Editing a helical minibinder against a polyketide cyclase

The target was a polyketide cyclase from Actinomycetes.

Target sequence: MRYESTVVIDAPPSRVWEVFSDIARWPEWTPTVDALDLLDPGPLRVGSRARIRQPRLPEAVWRVTELADGRRFTWVSGGFGLRTAGIHEIEATPGGTRALLVIEQRGPLAPLVNLLAGRLTRRYLELEGQGLKARSERP

Starting binder sequence: PSEEEIRELRRQIEQLPAAREILREFVRNGAEEVRRARRDAIENHGGTPEALAAVAEKATEFQNLATFLRDAIPDFAREIRERAKRLLRES

This is the structural model for those sequences.
Amino acid sequence: MRYESTVVIDAPPSRVWEVFSDIARWPEWTPTVDALDLLDPGPLRVGSRARIRQPRLPEAVWRVTELADGRRFTWVSGGFGLRTAGIHEIEATPGGTRALLVIEQRGPLAPLVNLLAGRLTRRYLELEGQGLKARSERP
Amino acid sequence: PSEEEIRELRRQIEQLPAAREILREFVRNGAEEVRRARRDAIENHGGTPEALAAVAEKATEFQNLATFLRDAIPDFAREIRERAKRLLRES
Repeated sequence: MRYESTVVIDAPPSRVWEVFSDIARWPEWTPTVDALDLLDPGPLRVGSRARIRQPRLPEAVWRVTELADGRRFTWVSGGFGLRTAGIHEIEATPGGTRALLVIEQRGPLAPLVNLLAGRLTRRYLELEGQGLKARSERP
Repeated sequence: PSEEEIRELRRQIEQLPAAREILREFVRNGAEEVRRARRDAIENHGGTPEALAAVAEKATEFQNLATFLRDAIPDFAREIRERAKRLLRES
């Protein structure tokens, strides 16, 4: 299963990336993240882990598996027949930045989770994108 | 109500027994996975506090996902019932 949200942001890519990649601050602007505990302090890097609590979803540890600084990062959570990847990508546009947010779910549990929480997942992805836009567009 | 809404509702209702079966398999397989991890920590890693803490973290992840799924199925069934009531009123 793959869920996508795209948002156009009236801010430079460097500002959007600063907001997006500063994961410790996500609870400040992401209404779908109640808490985020850094398990590996320091700059975001491949291997960085965070424990994330979200409303109506299981608390989980996410690990960064891919990072292209200034462009994209991916983190993965899962086990027990479910693997979820969160993909976060930006690109420059003539008027600012386009951000792409993706949730991919794989494994034997993925059809069940899509049935039970697919609408919530789409909504959370939209809210994350709108939060990123609002935070990035502030001075 | 559109025909597409009715078809989707029926599809979701028909998936509930399969969802419950998938949950039962998940619980069995996950519990066994945690038990194997505990045996391995004791037998192959000396049962150290570090090895047992890693097993406890794995057990917590299993519990969090199991609790979510166990609660989500009746929530989804309730949502379906509410949508069915709404469609009957509109027809």

Every structure and every statement about binding here came from computation, and none from experiment.

The first variant changed the binder's phenylalanine 26 to tyrosine, proline 49 to leucine and leucine 65 to tyrosine. Phe26, in helix 1, had rested against target Phe80 and Leu109; in helix 2, Leu65 had met target Leu109 and Pro49 had no steady contact. With these edits in place, predicted binding fell sharply from the start. Tyr26 kept its partners, but Tyr65 shifted to target Pro58 and Leu82, and binder Val34 and Lys58 lost target Phe80. The larger ring may have crowded the interface.

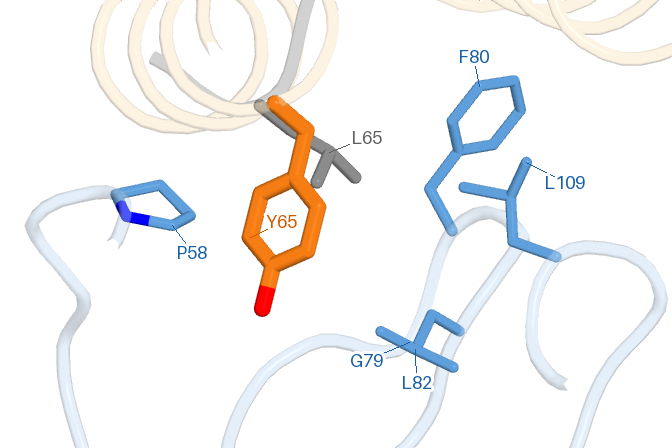
Leucine 65 to tyrosine near target Pro58, Phe80, Leu82 and Leu109, with the old side chain gray, the new one orange and target residues blue. These views use one predicted model apiece and draw its polar contacts as dashes; the text counts only contacts that most of the models share.

The next variant changed glutamate 33 to methionine, glutamate 61 to alanine and phenylalanine 76 to alanine. Glu33 had lain against target Phe80, Glu61 had grazed it, and Phe76 had covered target Leu115 and Leu116. Modelled in complex, this seemed a weaker binder than the start. Met33 kept its contact and Ala61 met target Gly78, but Ala76 reached only Leu116. Losing the ring's hydrophobic cover was a plausible cost.

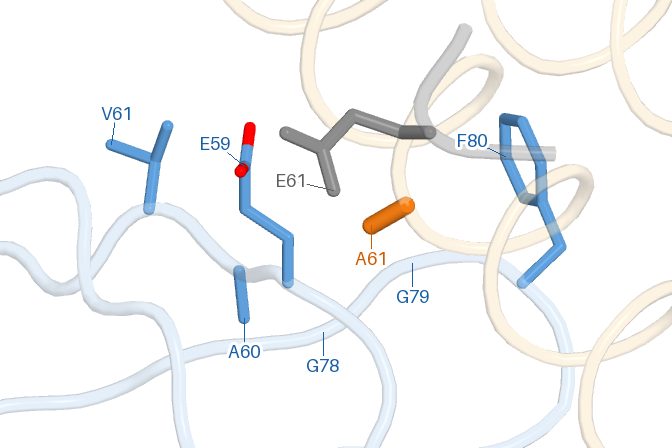
Glutamate 61 to alanine near target Gly78, Gly79 and Phe80.

Glutamine 15 to methionine, leucine 23 to alanine and phenylalanine 62 to leucine came next. The old residues had touched target Leu115, Leu112 (faintly) and Phe80, respectively. Predicted affinity went up, and this variant became the running best. The edited positions kept their partners, while binder Phe26 traded target Phe80 for Pro108, Leu65 gained Phe80 and Phe68 gained Ala117. Smaller side chains may have let the helices settle differently, though no edit was isolated.

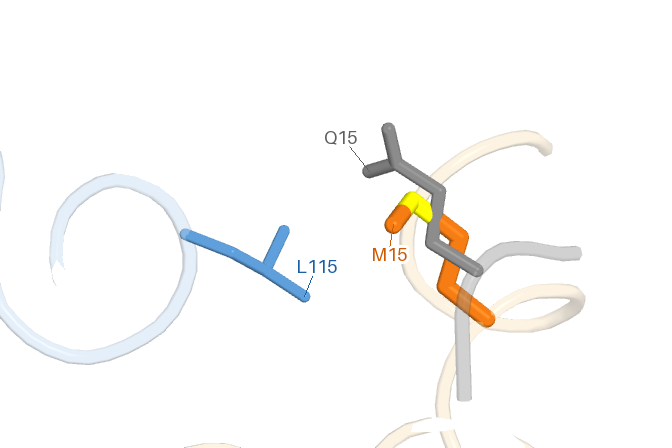
Glutamine 15 to methionine beside target Leu115.

Another variant changed isoleucine 22 to threonine, arginine 28 to lysine and alanine 54 to arginine. Only Ile22 had a steady partner, target Leu112. With these edits, predicted binding stayed about level, and the running best stood. Thr22 still met Leu112 and the other two remained off the interface, suggesting that a smaller branched residue sufficed there.

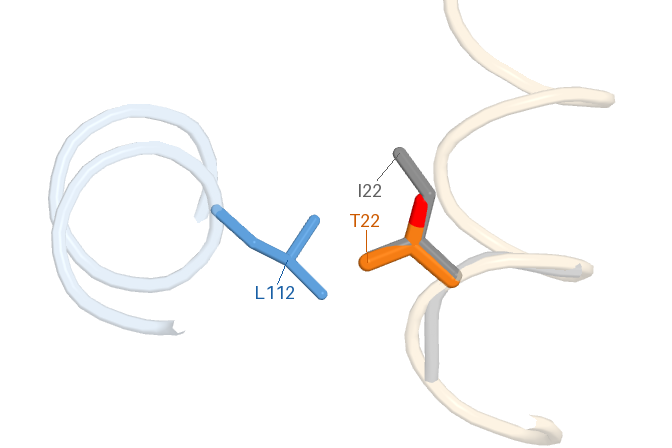
Isoleucine 22 to threonine beside target Leu112.

Methionine 15 to glutamine was then combined with proline 17 to isoleucine and arginine 38 to tyrosine. Of these, Met15 alone had met the target, at Leu115. The modelled variant seemed no different as a binder and was not kept. Gln15 held the same contact and the others made none, so methionine probably had not driven the earlier gain.

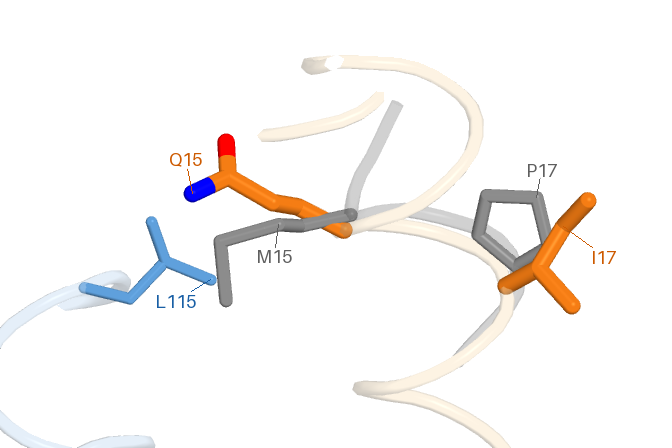
Methionine 15 to glutamine and proline 17 to isoleucine, shown with target Leu115.

The following variant changed phenylalanine 26 to arginine, glutamate 33 to aspartate and leucine 65 to phenylalanine. Phe26 had touched target Pro108 and Leu109, Glu33 target Phe80, and Leu65 both Phe80 and Leu109. Predicted affinity dropped far below the running best. Arg26 and Phe65 kept those partners, but the shorter Asp33 lost Phe80, as did binder Val34. Lost packing and a charge against nonpolar surface could both have contributed.

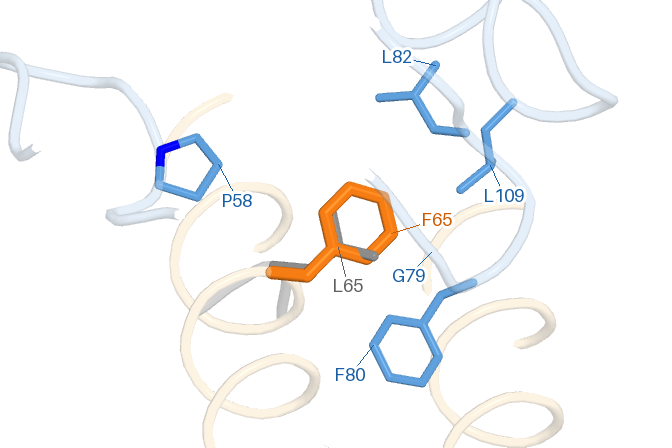
Leucine 65 to phenylalanine near target Pro58, Phe80 and Leu109.

Next were alanine 23 to glycine, leucine 62 to aspartate and leucine 65 to serine. Ala23 had brushed target Leu112, both leucines had met target Phe80, and Leu65 also Leu109. With these in place, predicted binding fell steeply, and the binder could not be placed reliably. Two small polar residues probably stripped away hydrophobic packing, and glycine may have loosened helix 1.

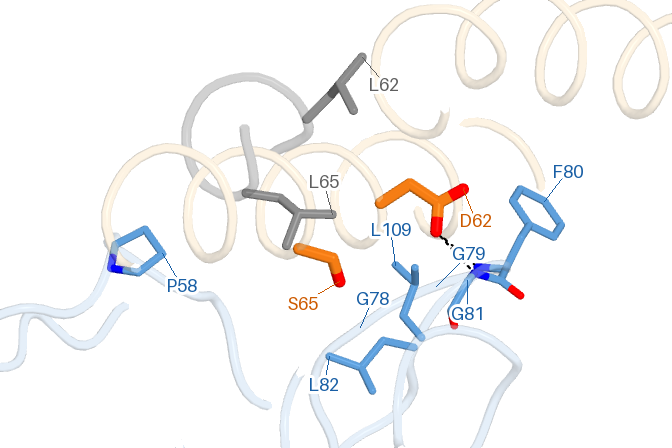
Leucine 65 to serine and leucine 62 to aspartate near target Phe80 and Leu109.

A further variant changed leucine 62 to isoleucine, alanine 72 to aspartate and glutamate 79 to lysine. Leu62 had met target Phe80, Ala72 had sat against target Leu116, and Glu79 had formed a salt bridge with target Arg119. In the model it seemed a much weaker binder, with no dependable arrangement. Aspartate would put a charge against leucine, and lysine could repel Arg119, though neither explanation could be checked.

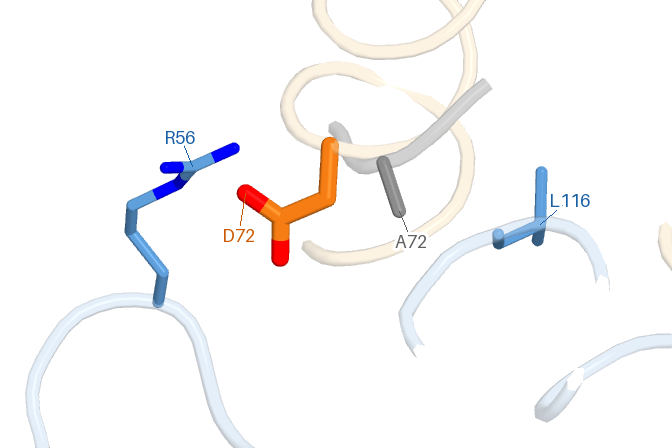
Alanine 72 to aspartate, laid onto the earlier design's pose, near target Arg56 and Leu116.

Leucine 62 to methionine, alanine 72 to serine and arginine 83 to glutamate followed. Leu62 and Ala72 had touched target Phe80 and Leu116, respectively, and Arg83 had sat near the like charge of target Arg119. Predicted affinity went down substantially. Met62 and Ser72 kept their partners and Glu83 found none, while binder Val34 and Lys58 lost Phe80. Any relief from repulsion was apparently outweighed, perhaps by poorer packing.

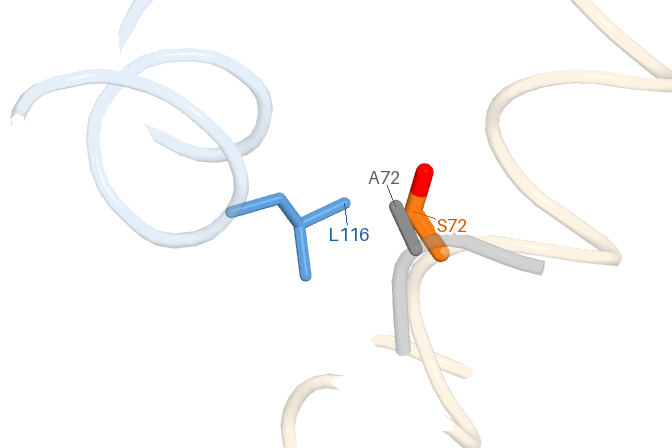
Alanine 72 to serine beside target Leu116.

The next edits were glycine 30 to glutamate, leucine 65 to tryptophan and isoleucine 73 to alanine. Gly30 had grazed target Phe80, Leu65 had met Phe80 and Leu109, and Ile73 had lain against target Leu116. With them, predicted binding fell heavily and no trustworthy complex emerged. Added bulk near Phe80 and reduced cover on Leu116 were both possible causes.

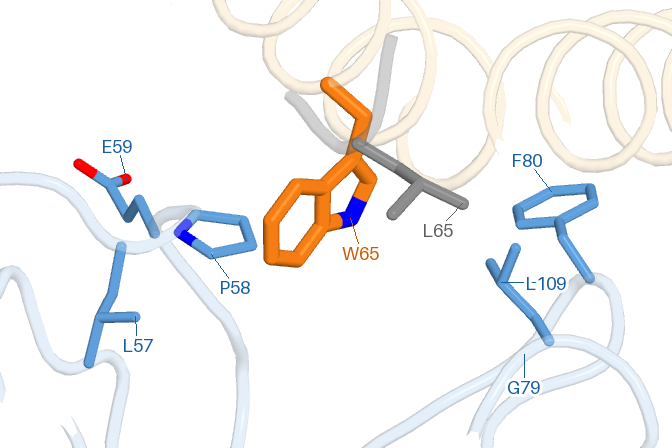
Leucine 65 to tryptophan, laid onto the earlier design's pose, near target Pro58, Phe80 and Leu109.

Another variant changed methionine 15 to glutamine, glutamate 61 to valine and proline 74 to alanine. Met15 had touched target Leu115, Glu61 had only skimmed target Phe80, and Pro74 had no steady partner. Modelled with the target, it seemed a stronger binder and became the running best. Gln15 kept Leu115, and Val61 now pressed against Phe80, although binder Leu65 lost that contact. Valine plausibly suited the aromatic ring better than a carboxylate did, but Ala74, still off the interface, might also have steadied helix 2.

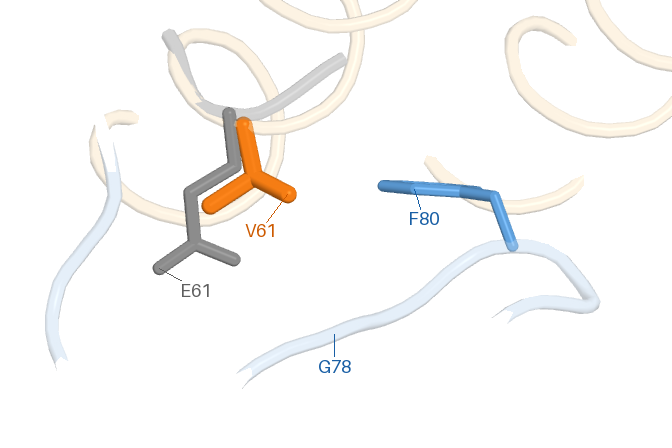
Glutamate 61 to valine near target Gly78 and Phe80.

Then came glutamate 33 to arginine, alanine 72 to glutamate and aspartate 75 to serine. Glu33 had met target Phe80, Ala72 target Leu116, and Asp75 had formed a salt bridge with target Arg56. Predicted affinity fell well below the new running best. Arg33 kept Phe80, and Glu72 took over the bridge while still touching Leu116, but binder Phe68 lost target Val113 and Ala117. The relocated charge may have disturbed nearby packing.

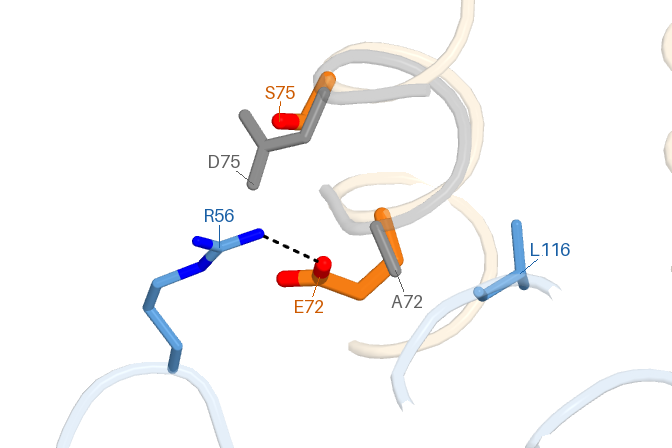
Alanine 72 to glutamate and aspartate 75 to serine near target Arg56 and Leu116.

Glycine 30 to methionine, lysine 58 to arginine and leucine 62 to phenylalanine were tried together. All three old residues had bordered target Phe80, glycine only faintly. With these edits, predicted binding fell markedly. Each new side chain met Phe80, but binder Val34 lost it and Phe26 swung from target Pro108 to Phe80. The space around that ring was probably overfilled.

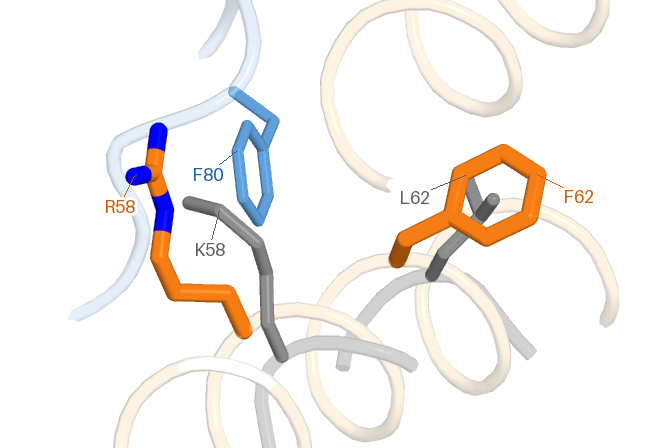
Lysine 58 to arginine and leucine 62 to phenylalanine around target Phe80.

The following variant changed alanine 19 to leucine, alanine 23 to glutamine and leucine 62 to methionine. Both alanines had brushed target Leu112, Ala19 also Leu115, and Leu62 had met target Phe80. The model suggested a weaker binder. Leu19 lay against Leu115, Met62 kept Phe80 and Gln23 had no steady contact, while binder Gln15 and Ile22 lost their partners. The larger residues may have pushed helix 1 outward.

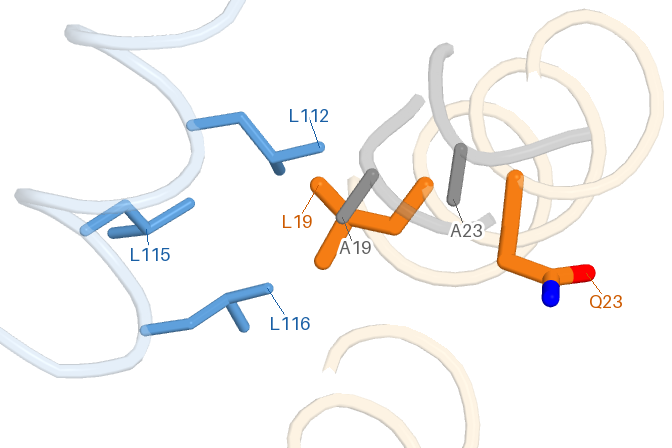
Alanine 19 to leucine and alanine 23 to glutamine near target Leu112, Leu115 and Leu116.

Valine 34 to alanine, isoleucine 73 to phenylalanine and aspartate 75 to tyrosine came next. The old residues had engaged target Phe80, Leu116 and Arg56, respectively. Predicted affinity went far down, and the binder's position was uncertain. Tyrosine could not supply the salt bridge, and both hydrophobic residues changed size, so any of the three might have mattered.

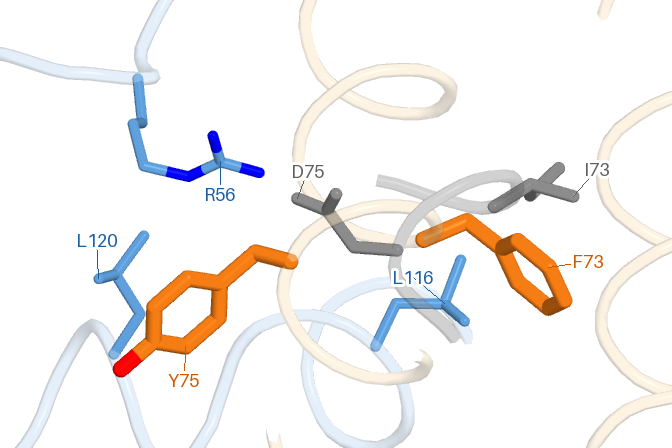
Aspartate 75 to tyrosine and isoleucine 73 to phenylalanine near target Arg56, Leu116 and Leu120.

Another variant changed phenylalanine 26 to serine, lysine 58 to asparagine and phenylalanine 76 to tryptophan. Phe26 had covered target Pro108 and Leu109, Lys58 target Phe80, and Phe76 target Leu115 and Leu116. With these in place, predicted binding fell sharply. Trp76 kept both leucines, but Ser26 reached only Leu109 and Asn58 scarcely met Phe80. The shorter polar residues likely buried less hydrophobic surface.

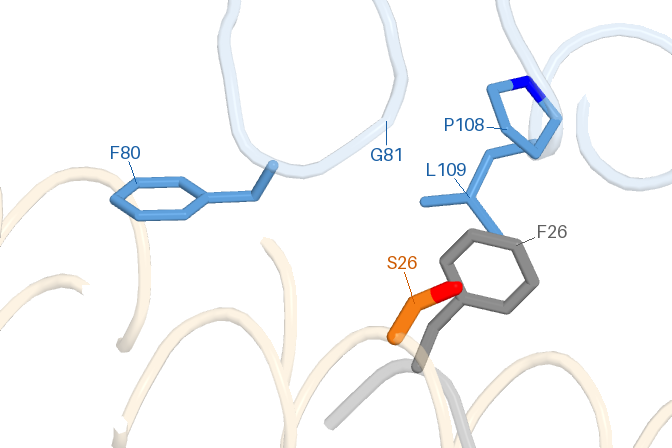
Phenylalanine 26 to serine near target Phe80, Pro108 and Leu109.

Glutamate 33 to asparagine, leucine 62 to aspartate and alanine 72 to arginine followed. Glu33 and Leu62 had touched target Phe80, and Ala72 target Leu116. In complex, the modelled variant seemed a far weaker binder. All three kept their partners, with Asp62 hydrogen bonding to the target backbone at Phe80 and Gly81, and Arg72 at Leu116. However, binder Val34 and Val61 lost Phe80. The new bonds probably did not repay the cost of pulling charges out of water.

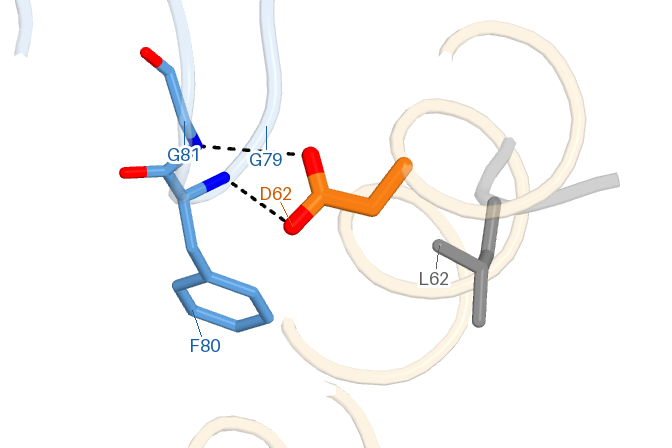
Leucine 62 to aspartate near target Gly79, Phe80 and Gly81.

The next variant changed glutamate 33 to leucine, leucine 65 to tryptophan and phenylalanine 68 to tryptophan. Glu33 had met target Phe80, Leu65 target Leu109, and Phe68 target Leu57, Pro58, Val113 and Ala117. Predicted affinity went down greatly. Leu33 kept Phe80, Trp65 added target Pro58, Leu82 and Val113, and Trp68 added target Leu116 and a hydrogen bond to the backbone of target Arg56. These broader contacts did not explain the drop, though the bulky rings may have fitted poorly.

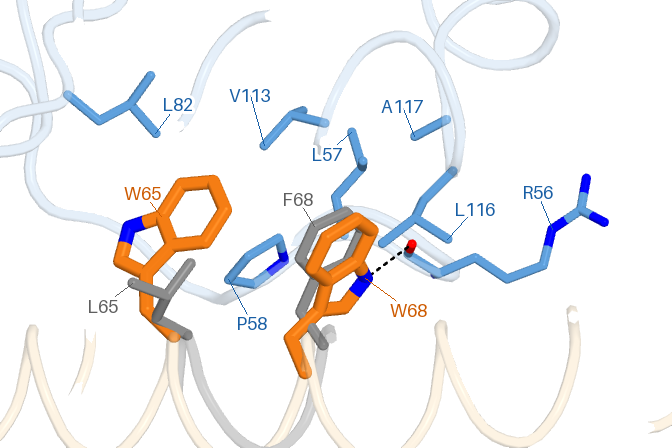
Phenylalanine 68 to tryptophan and leucine 65 to tryptophan near target Arg56, Pro58, Leu82 and Val113.

The overall best design carried leucine 23 to alanine, glutamate 61 to valine, phenylalanine 62 to leucine and proline 74 to alanine, with position 15 back at glutamine. Its interface was modelled with confidence, and its predicted binding was far better than the start's.

Final binder sequence: PSEEEIRELRRQIEQLPAAREIAREFVRNGAEEVRRARRDAIENHGGTPEALAAVAEKATVLQNLATFLRDAIADFAREIRERAKRLLRES

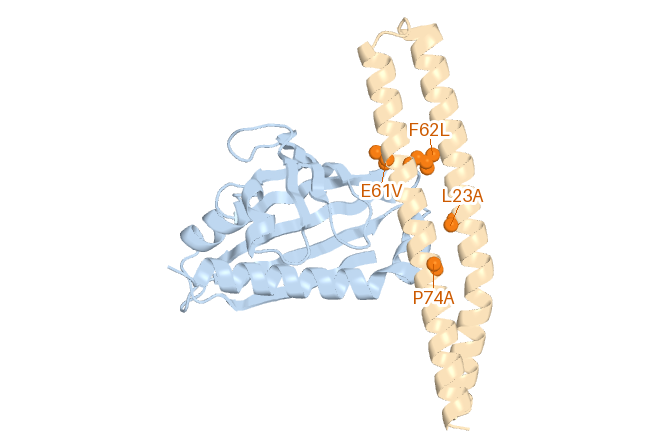
The whole final complex, with the target pale blue, the binder pale orange and side chains differing from the start as orange spheres.

The predictions favored a closely fitted, mostly hydrophobic face. Target Phe80 was best surrounded by the binder's moderate aliphatic residues Val34, Val61 and Leu62, flanked by the long side chains of Glu33 and Lys58. Binder Phe26 and Leu65 covered target Leu109, and Phe68 spanned target Leu57, Pro58, Val113 and Ala117. Target Leu116 was matched by a small nonpolar residue, binder Ala72, alongside Ile73 and Phe76. Polar anchors came from binder Asp75, paired with target Arg56, and binder Asn64, bonded to the backbone of target Glu59. Binder positions 15 and 22 tolerated modest changes.

The predictions disfavored aromatic bulk or serine at binder position 65, polar or charged residues at 72, aspartate at 62, and every tested replacement of Phe26. Because edits always came in groups, these preferences were inferences, but extra contacts or hydrogen bonds repeatedly failed to improve predicted binding when existing packing was disturbed.